Substitutions in a minibinder against a Hyphomonadaceae protein

The target was a carboxymuconolactone decarboxylase-like domain-containing protein from Hyphomonadaceae.

Target sequence: MNDQFLDDVFLPDLGIAAGLAVWGFRACARGGAGCCTVVSGFSRAFGERNGPRVLGDVLNFARFIGHSGRRKVALAMPGCARLSSDELSIIACLAAGQAGDRALMDAHLTWLMASSPPADLSDTVLAITSAFQLAGLEIEMPELVVSASRPARSSIVAVESGHA

Starting binder sequence: MSKKERMKELLEELKELLTSEQFDKAKEILKEILSIVLTSDDEFDDYFGFFVELYQLVQNSDNPASREELEKIKEEFFEIVEEIVE

In silico complex, binder last:
Amino acid sequence: MNDQFLDDVFLPDLGIAAGLAVWGFRACARGGAGCCTVVSGFSRAFGERNGPRVLGDVLNFARFIGHSGRRKVALAMPGCARLSSDELSIIACLAAGQAGDRALMDAHLTWLMASSPPADLSDTVLAITSAFQLAGLEIEMPELVVSASRPARSSIVAVESGHA
Amino acid sequence: MSKKERMKELLEELKELLTSEQFDKAKEILKEILSIVLTSDDEFDDYFGFFVELYQLVQNSDNPASREELEKIKEEFFEIVEEIVE
Repeated sequence: MNDQFLDDVFLPDLGIAAGLAVWGFRACARGGAGCCTVVSGFSRAFGERNGPRVLGDVLNFARFIGHSGRRKVALAMPGCARLSSDELSIIACLAAGQAGDRALMDAHLTWLMASSPPADLSDTVLAITSAFQLAGLEIEMPELVVSASRPARSSIVAVESGHA
Repeated sequence: MSKKERMKELLEELKELLTSEQFDKAKEILKEILSIVLTSDDEFDDYFGFFVELYQLVQNSDNPASREELEKIKEEFFEIVEEIVE
């Protein structure tokens, strides 16, 4: 179960686009996609026509993970500045898709699903990233590799060599 | 200082920066406003989309269409400031 919060990563520090994406994802995963606040937020960020479509894609993304995935994904509560490692993977997935790195995008989806992602999920993620790109909302790739290599002070367990 | 008190300070500062067209500084203030929105449970969620839209317009302030939209949105911004500051 990957439900621990990351010690050194805070959502506002990852930028506005990542913040909006996680804000929407947390709401959708909790059944809040129909909430007028969330609908209005996406309509403002993406326009009246595109906003509901982007929110619908975020809802589908959350539903693929929640209903078709082989493990539970850990999410923080709305308004929480901290991130789970799964939320960081969601951001990295979107950043990779936006950058055109399909292999990295699908690797994160495989991790989130604990299985091969269906093509419809990959298409859903690409639709989200295209909408963010068109709106000028750039999602920066978080530094996952750098955090994994840091000393123990950061409370990051060093990647262990397998005893096997 | 509470996040609501800090938000009020930031909103007043943003008013001055937008009026004086100091868009680089306005962008930095908006980042802090959005940070407060993201970390304040749901207290400011009703305004999140507006502040994202304002950030996008400020970020693209060199574009004449974005500047035109900034002028249109200012009255709505002033109303939101009044709602939050009360």

All structures and binding effects here were computed rather than measured, and may be mistaken.

The first step combined S35L, S40Q and F50L in the binder, and was predicted to destabilize the complex greatly. In the starting design, S35 on helix 2 lay against target P12, the loop residue S40 grazed target G79, and F50 on helix 3 rested on target R44. The variant could not be placed reliably on the target, so there were no new contacts to show which substitution did the harm. The starting design remained the current lead.

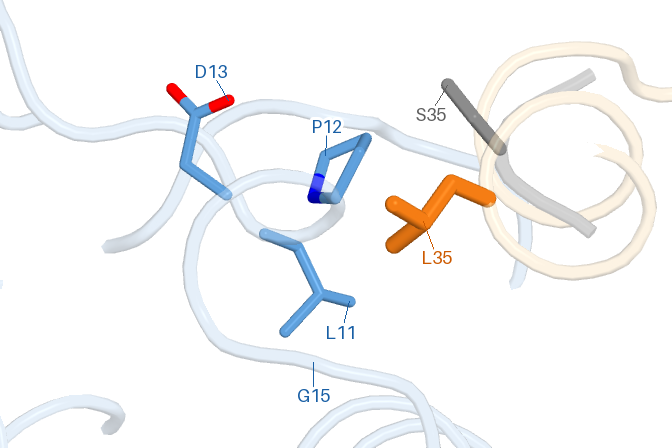
S35L near target L11, P12, D13 and G15, with the old side chain in gray, the new one in orange and target residues in blue. Throughout, dashed lines are the polar contacts of just the one model drawn; a bond that most other predictions lack is treated as absent in the text.

The next step introduced S35G, D45E and S66A, and predicted binding rose. On helix 3, E45 kept the hydrogen bond and packing that aspartate had made with target W23 and also reached target T37, plausibly through its extra methylene. G35 only brushed target P12, while nearby binder L38 gained a contact with target L11, perhaps because helix 2 could settle differently. Position 66 on helix 4 had no lasting target contact before or after. No substitution could be credited alone, and all three were carried forward in the current lead.

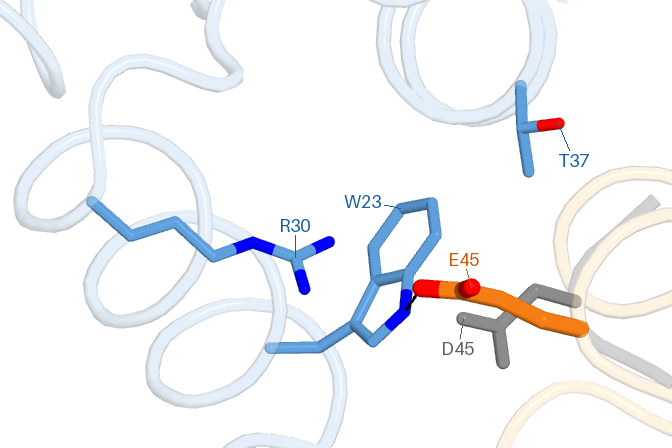
D45E with target W23, R30 and T37.

For T39R with G49Q, the computed verdict was sharply reduced binding. Binder T39 had sat against target P12 and A81, and G49 on helix 3 had lightly touched target G41 and R44. No dependable binding arrangement emerged for the variant. A glycine facing another helix often leaves little room for a side chain, so crowding by glutamine was a reasonable suspicion, as was crowding by the long arginine. Neither was kept.

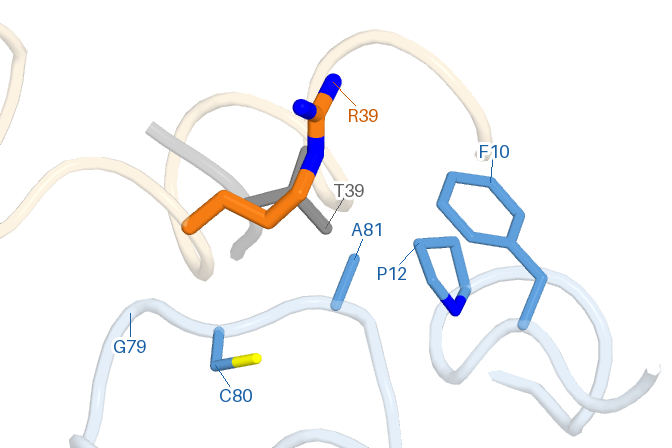
T39R with target F10, P12, G79, C80 and A81.

Predicted affinity for the variant carrying F50Y and Q59N went down. Y50 rested on target R44 as phenylalanine had, and its hydroxyl added no evident interaction. Farther along helix 3, the shorter N59 lost the light touch that glutamine had made with target G136. Lost reach may have mattered, but these small differences did not clearly explain the result. The current lead stood.

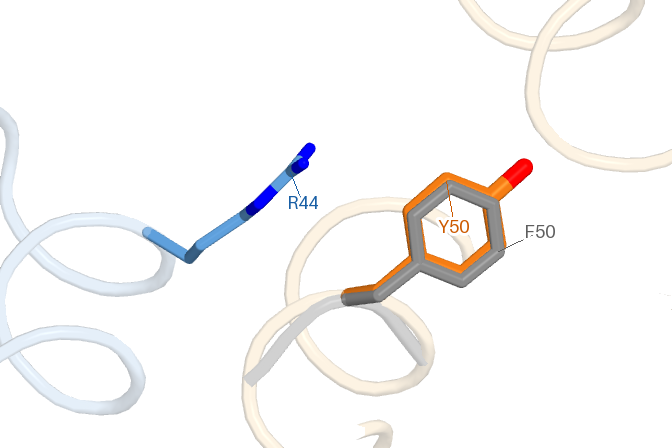
F50Y beside target R44.

Pairing L38I with E76Q strongly destabilized the modelled complex. On helix 2, I38 met the same target residues as leucine, namely L11, G19 and W23. On helix 4, E76 had formed a salt bridge with target R44, and neutral Q76 offered only a hydrogen bond. Losing the charge pair was the more visible explanation, although isoleucine, which branches close to the backbone, might also have suited the helix less well. Both were discarded.

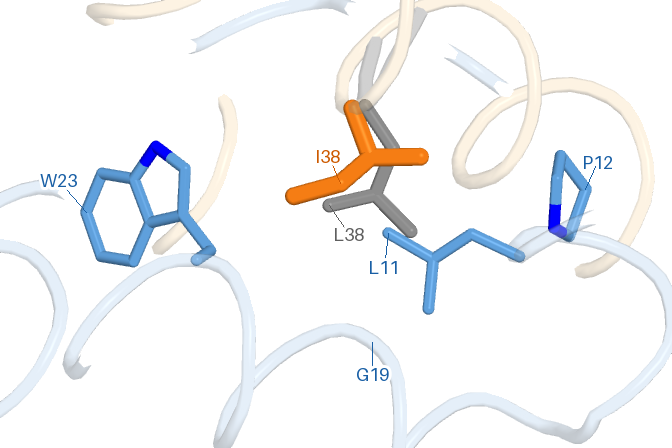
L38I with target L11, P12, G19 and W23.

Given L38M, F50Q and E76R together, expected binding dropped steeply. M38 kept target L11 and G19 but exchanged target W23 for I16, and Q50 still lay against target R44, now without an aromatic ring. R76 put a positive charge close to that same arginine, where glutamate had supplied a negative one. Turning attraction into repulsion probably contributed, though its cost could not be separated from the other changes, and the current lead was retained.

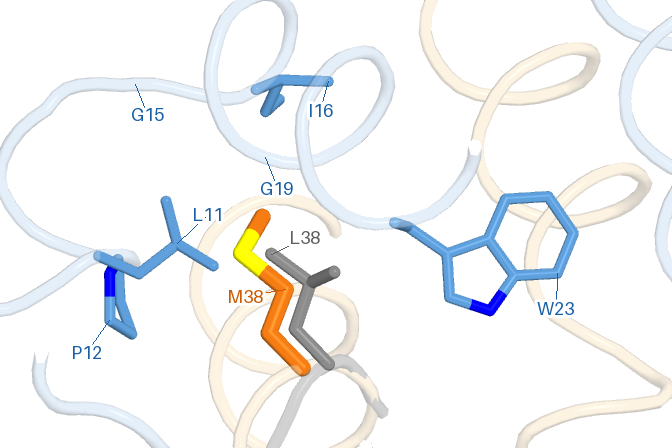
L38M with target L11, P12, G15, I16, G19 and W23.

The verdict on F50V alone was a reduction in predicted binding. Phenylalanine had packed against target R44, whereas valine scarcely reached it, and binder L38 also lost its contact with target L11. An aromatic ring offers a broad face to an arginine side chain, while valine is short and less at home in a helix. Either property could have accounted for the loss, and F50 stayed.

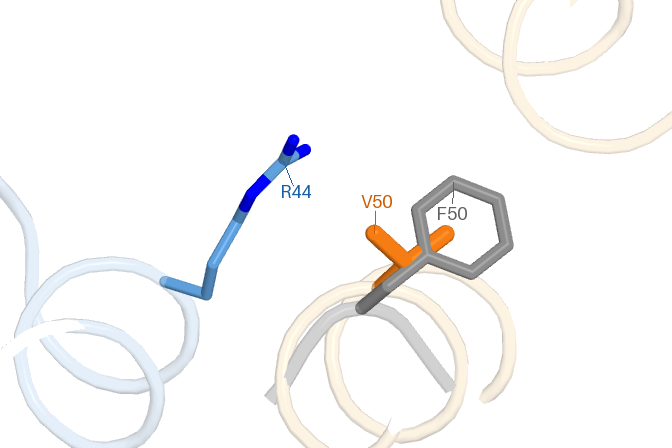
F50V beside target R44.

With V37I and T39V, both on helix 2, predicted affinity went up. Position 37 made no persistent target contact in either form. V39 lay against target P12 and A81, just as threonine had. Valine has nearly the shape of threonine with a methyl in place of the hydroxyl, which may have better suited those nonpolar neighbours, although an indirect contribution from I37 remained possible. Both substitutions joined the current lead.

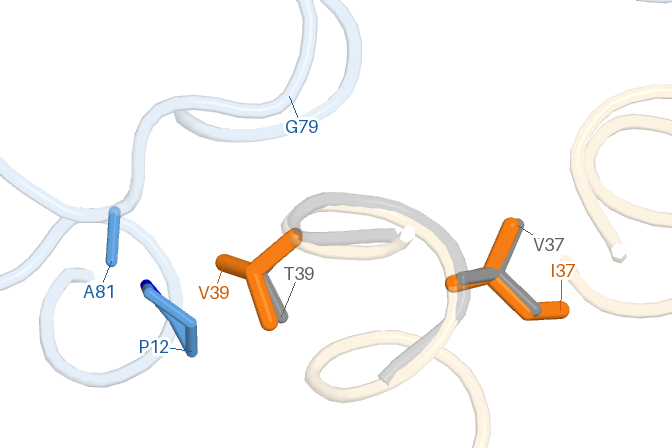
T39V and V37I, shown with target P12, G79 and A81.

V52M, on helix 3, was predicted to destabilize the complex. Valine had rested on target A45, while the longer methionine reached target I16 and L137 instead, and binder L38 lost touch with target L11. Reaching new partners was therefore no guarantee of a gain. The larger, more flexible side chain may have disturbed the fit of the neighbouring helix, and valine was kept.

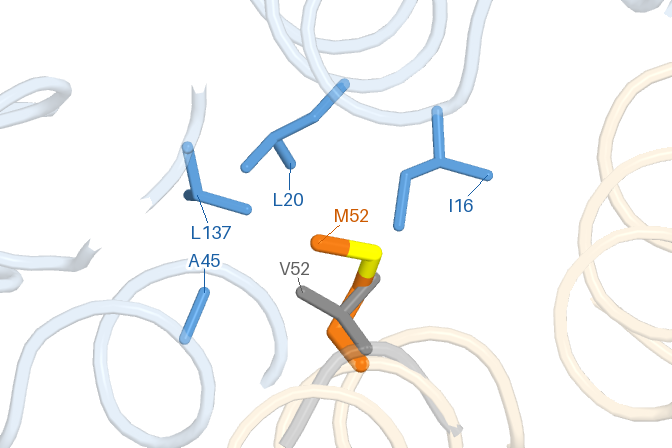
V52M with target I16, L20, A45 and L137.

Given G49H, computed binding fell sharply. Glycine had sat just within reach of target G41 and R44, and with histidine there the binder found no reliable position on the target. This echoed the earlier variant containing G49Q, now with the position changed alone. The likely reason was that helix 3 approached the target too closely here to admit a bulky side chain, and glycine stayed.

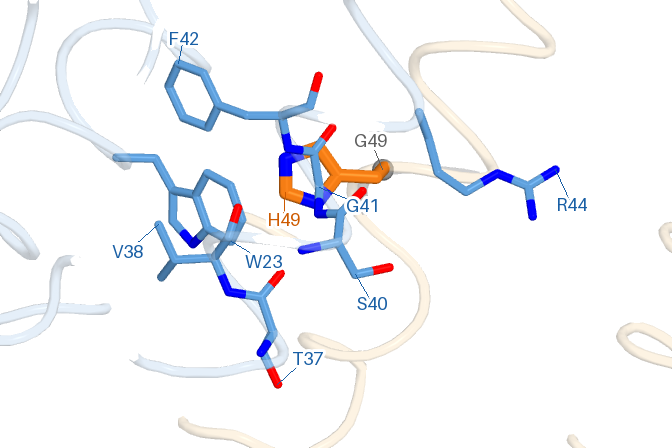
G49H laid onto the earlier design's pose, with target W23, T37, V38, S40, G41, F42 and R44.

For K31W, F48M and F50N together, the predicted verdict was much weaker binding. On helix 2, W31 kept lysine's contact with target I16 and added target G15. On helix 3, F48 had lain against both target L20 and W23, but methionine held only W23. Position 50 only skimmed target R44, both in the current lead and as asparagine. Losing the ring at 48 from a hydrophobic patch was a plausible cause, though not an isolated one, and none of the three was adopted.

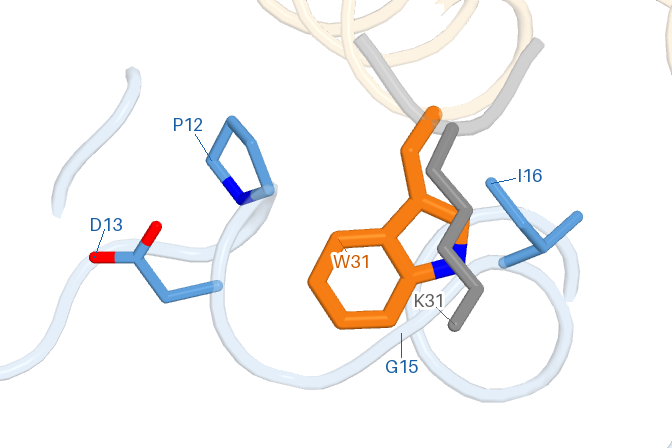
K31W with target P12, D13, G15 and I16.

Predicted affinity for the L34M variant stayed about the same. Methionine lay against target I16 from helix 2, as leucine had, while binder L38 lost its contact with target L11. The position seemed to tolerate another hydrophobic side chain of similar size, and losing that L11 contact apparently need not be costly. The current lead was unchanged.

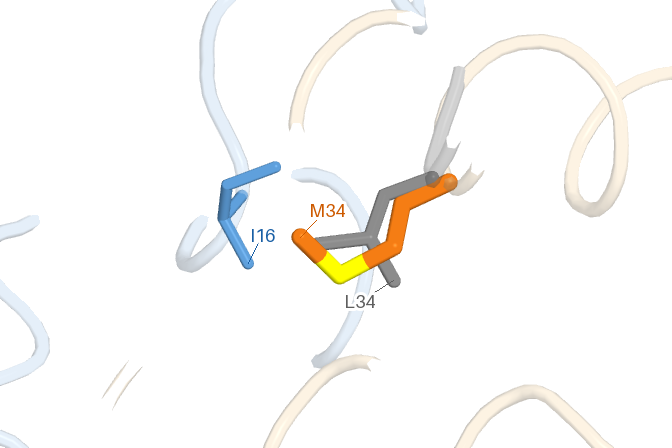
L34M beside target I16.

F48W greatly destabilized the predicted complex. Tryptophan kept target L20 and W23 and added target G41 and F42. Farther along helix 3, however, E53 lost its packing against target R44, and Q56 lost its packing against target L137. The larger ring may have wedged the helix away from the target, gaining local contacts at the expense of the overall fit. Phenylalanine was retained.

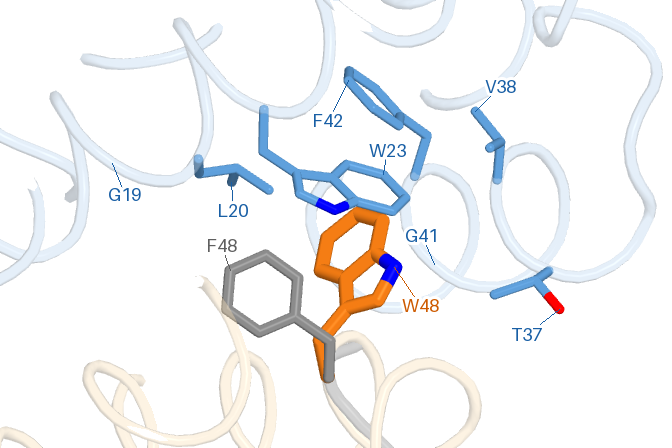
F48W with target G19, L20, W23, T37, V38, G41 and F42.

With L38F, F50R and E53A, modelled binding dropped a long way. In the current lead, L38 nestled against target L11, G19 and W23, F50 grazed target R44, and E53 both packed against that arginine and formed a salt bridge with it. The variant gave no trustworthy bound structure. Crowding at 38, a new positive charge near target R44 and the removal of an acidic partner were all credible causes, and the set was dropped.

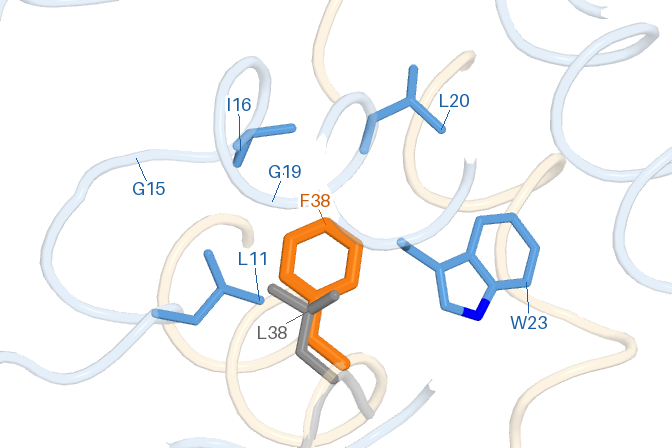
L38F with target L11, G15, I16, G19, L20 and W23.

The computed verdict on E45S, V52T and E53R was greatly reduced binding. The short S45 lost the hydrogen bond and packing with target W23 and hardly reached target T37. T52 still met target A45, but brought a hydroxyl to a nonpolar contact. R53 gave up the salt bridge and only brushed target R44. A new contact between binder L38 and target P12 did not compensate. Two polar anchors had gone at once, so neither could be blamed alone, and the current lead stood.

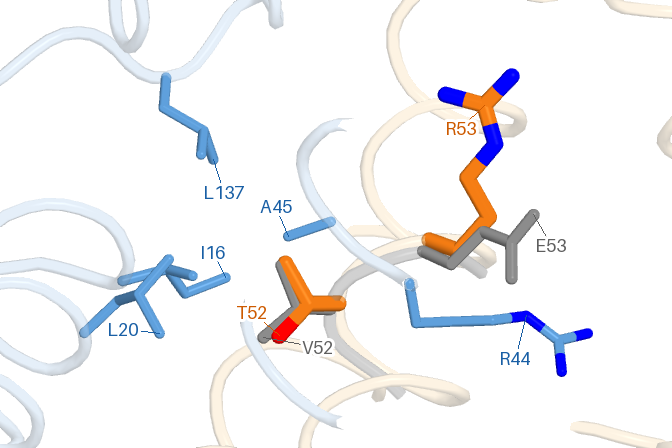
V52T and E53R with target I16, L20, R44, A45 and L137.

Predicted affinity for the L34A variant went up. Alanine still touched target I16, and binder V52 shifted its packing from target A45 to I16. Since leucine and methionine had performed alike at position 34, the smaller side chain may have let target I16 settle more closely between binder helices 2 and 3. L34A was carried into the current lead.

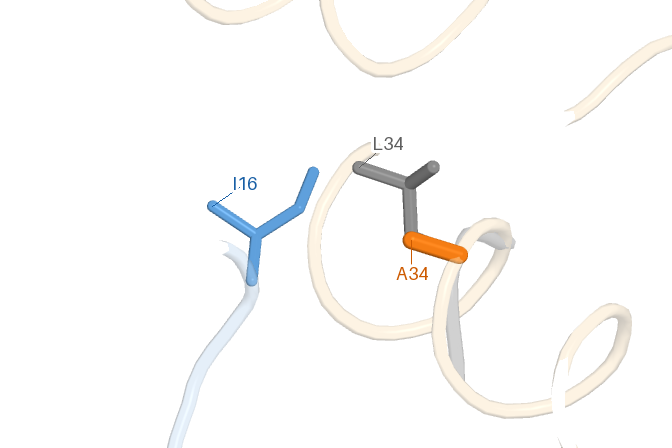
L34A beside target I16.

Combining L38S with E76Q was predicted to destabilize the complex severely. The small, polar S38 kept only target G19, losing target L11 and W23, and Q76 again reduced the salt bridge with target R44 to a hydrogen bond. Binder V39 picked up target L11, G79 and C80, but this apparently could not replace the lost hydrophobic packing and charge pairing. Neither substitution was kept.

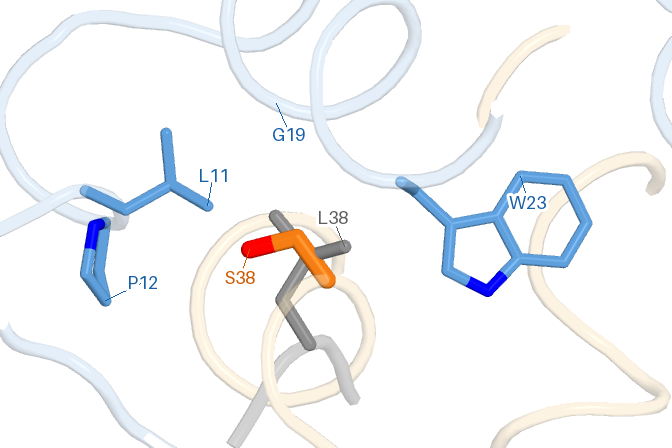
L38S with target L11, P12, G19 and W23.

The best design overall carried L34A, S35G, V37I, T39V, D45E and S66A. It was predicted to bind far better than the starting design, and its interface was modelled with confidence.

Final binder sequence: MSKKERMKELLEELKELLTSEQFDKAKEILKEIAGIILVSDDEFEDYFGFFVELYQLVQNSDNPAAREELEKIKEEFFEIVEEIVE

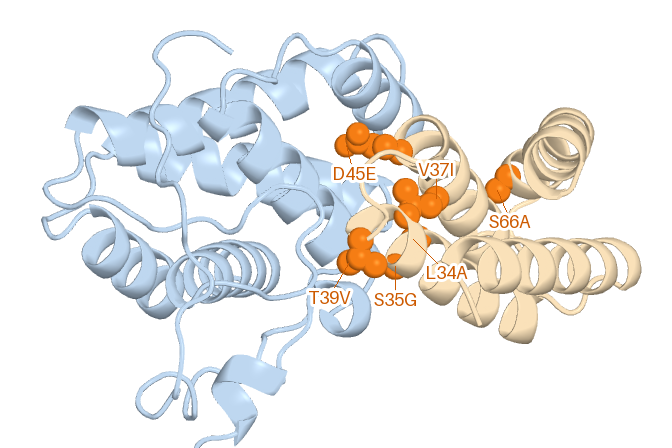
The whole final complex, with the target in pale blue, the binder in pale orange and the side chains that differ from the start as orange spheres.

Against this target, the predictions favored closely fitted hydrophobic side chains on binder helices 2 and 3. These were leucine at 38 against target L11, G19 and W23, phenylalanine at 48 against target L20 and W23, and compact alanine at 34 and valine at 52, which joined binder Y55 around target I16. Valine at 39, against target P12 and A81, and glycine at 35 also belonged to favored designs, though neither was tested alone.

Around that core, the favored designs met target R44 with glutamates at 53 and 76 and phenylalanine at 50, and hydrogen-bonded to target W23 through glutamate at 45. In the final model, binder D46 hydrogen-bonded to target T37, and binder Q56 and Q59 to the target backbone. The predictions argued against added bulk at binder positions 48, 49 and 52, and against shrinking F50 to valine. On the evidence of combined substitutions, they also disfavored replacing binder L38, shortening E45 to serine, and neutralizing or reversing the negative charges facing target R44.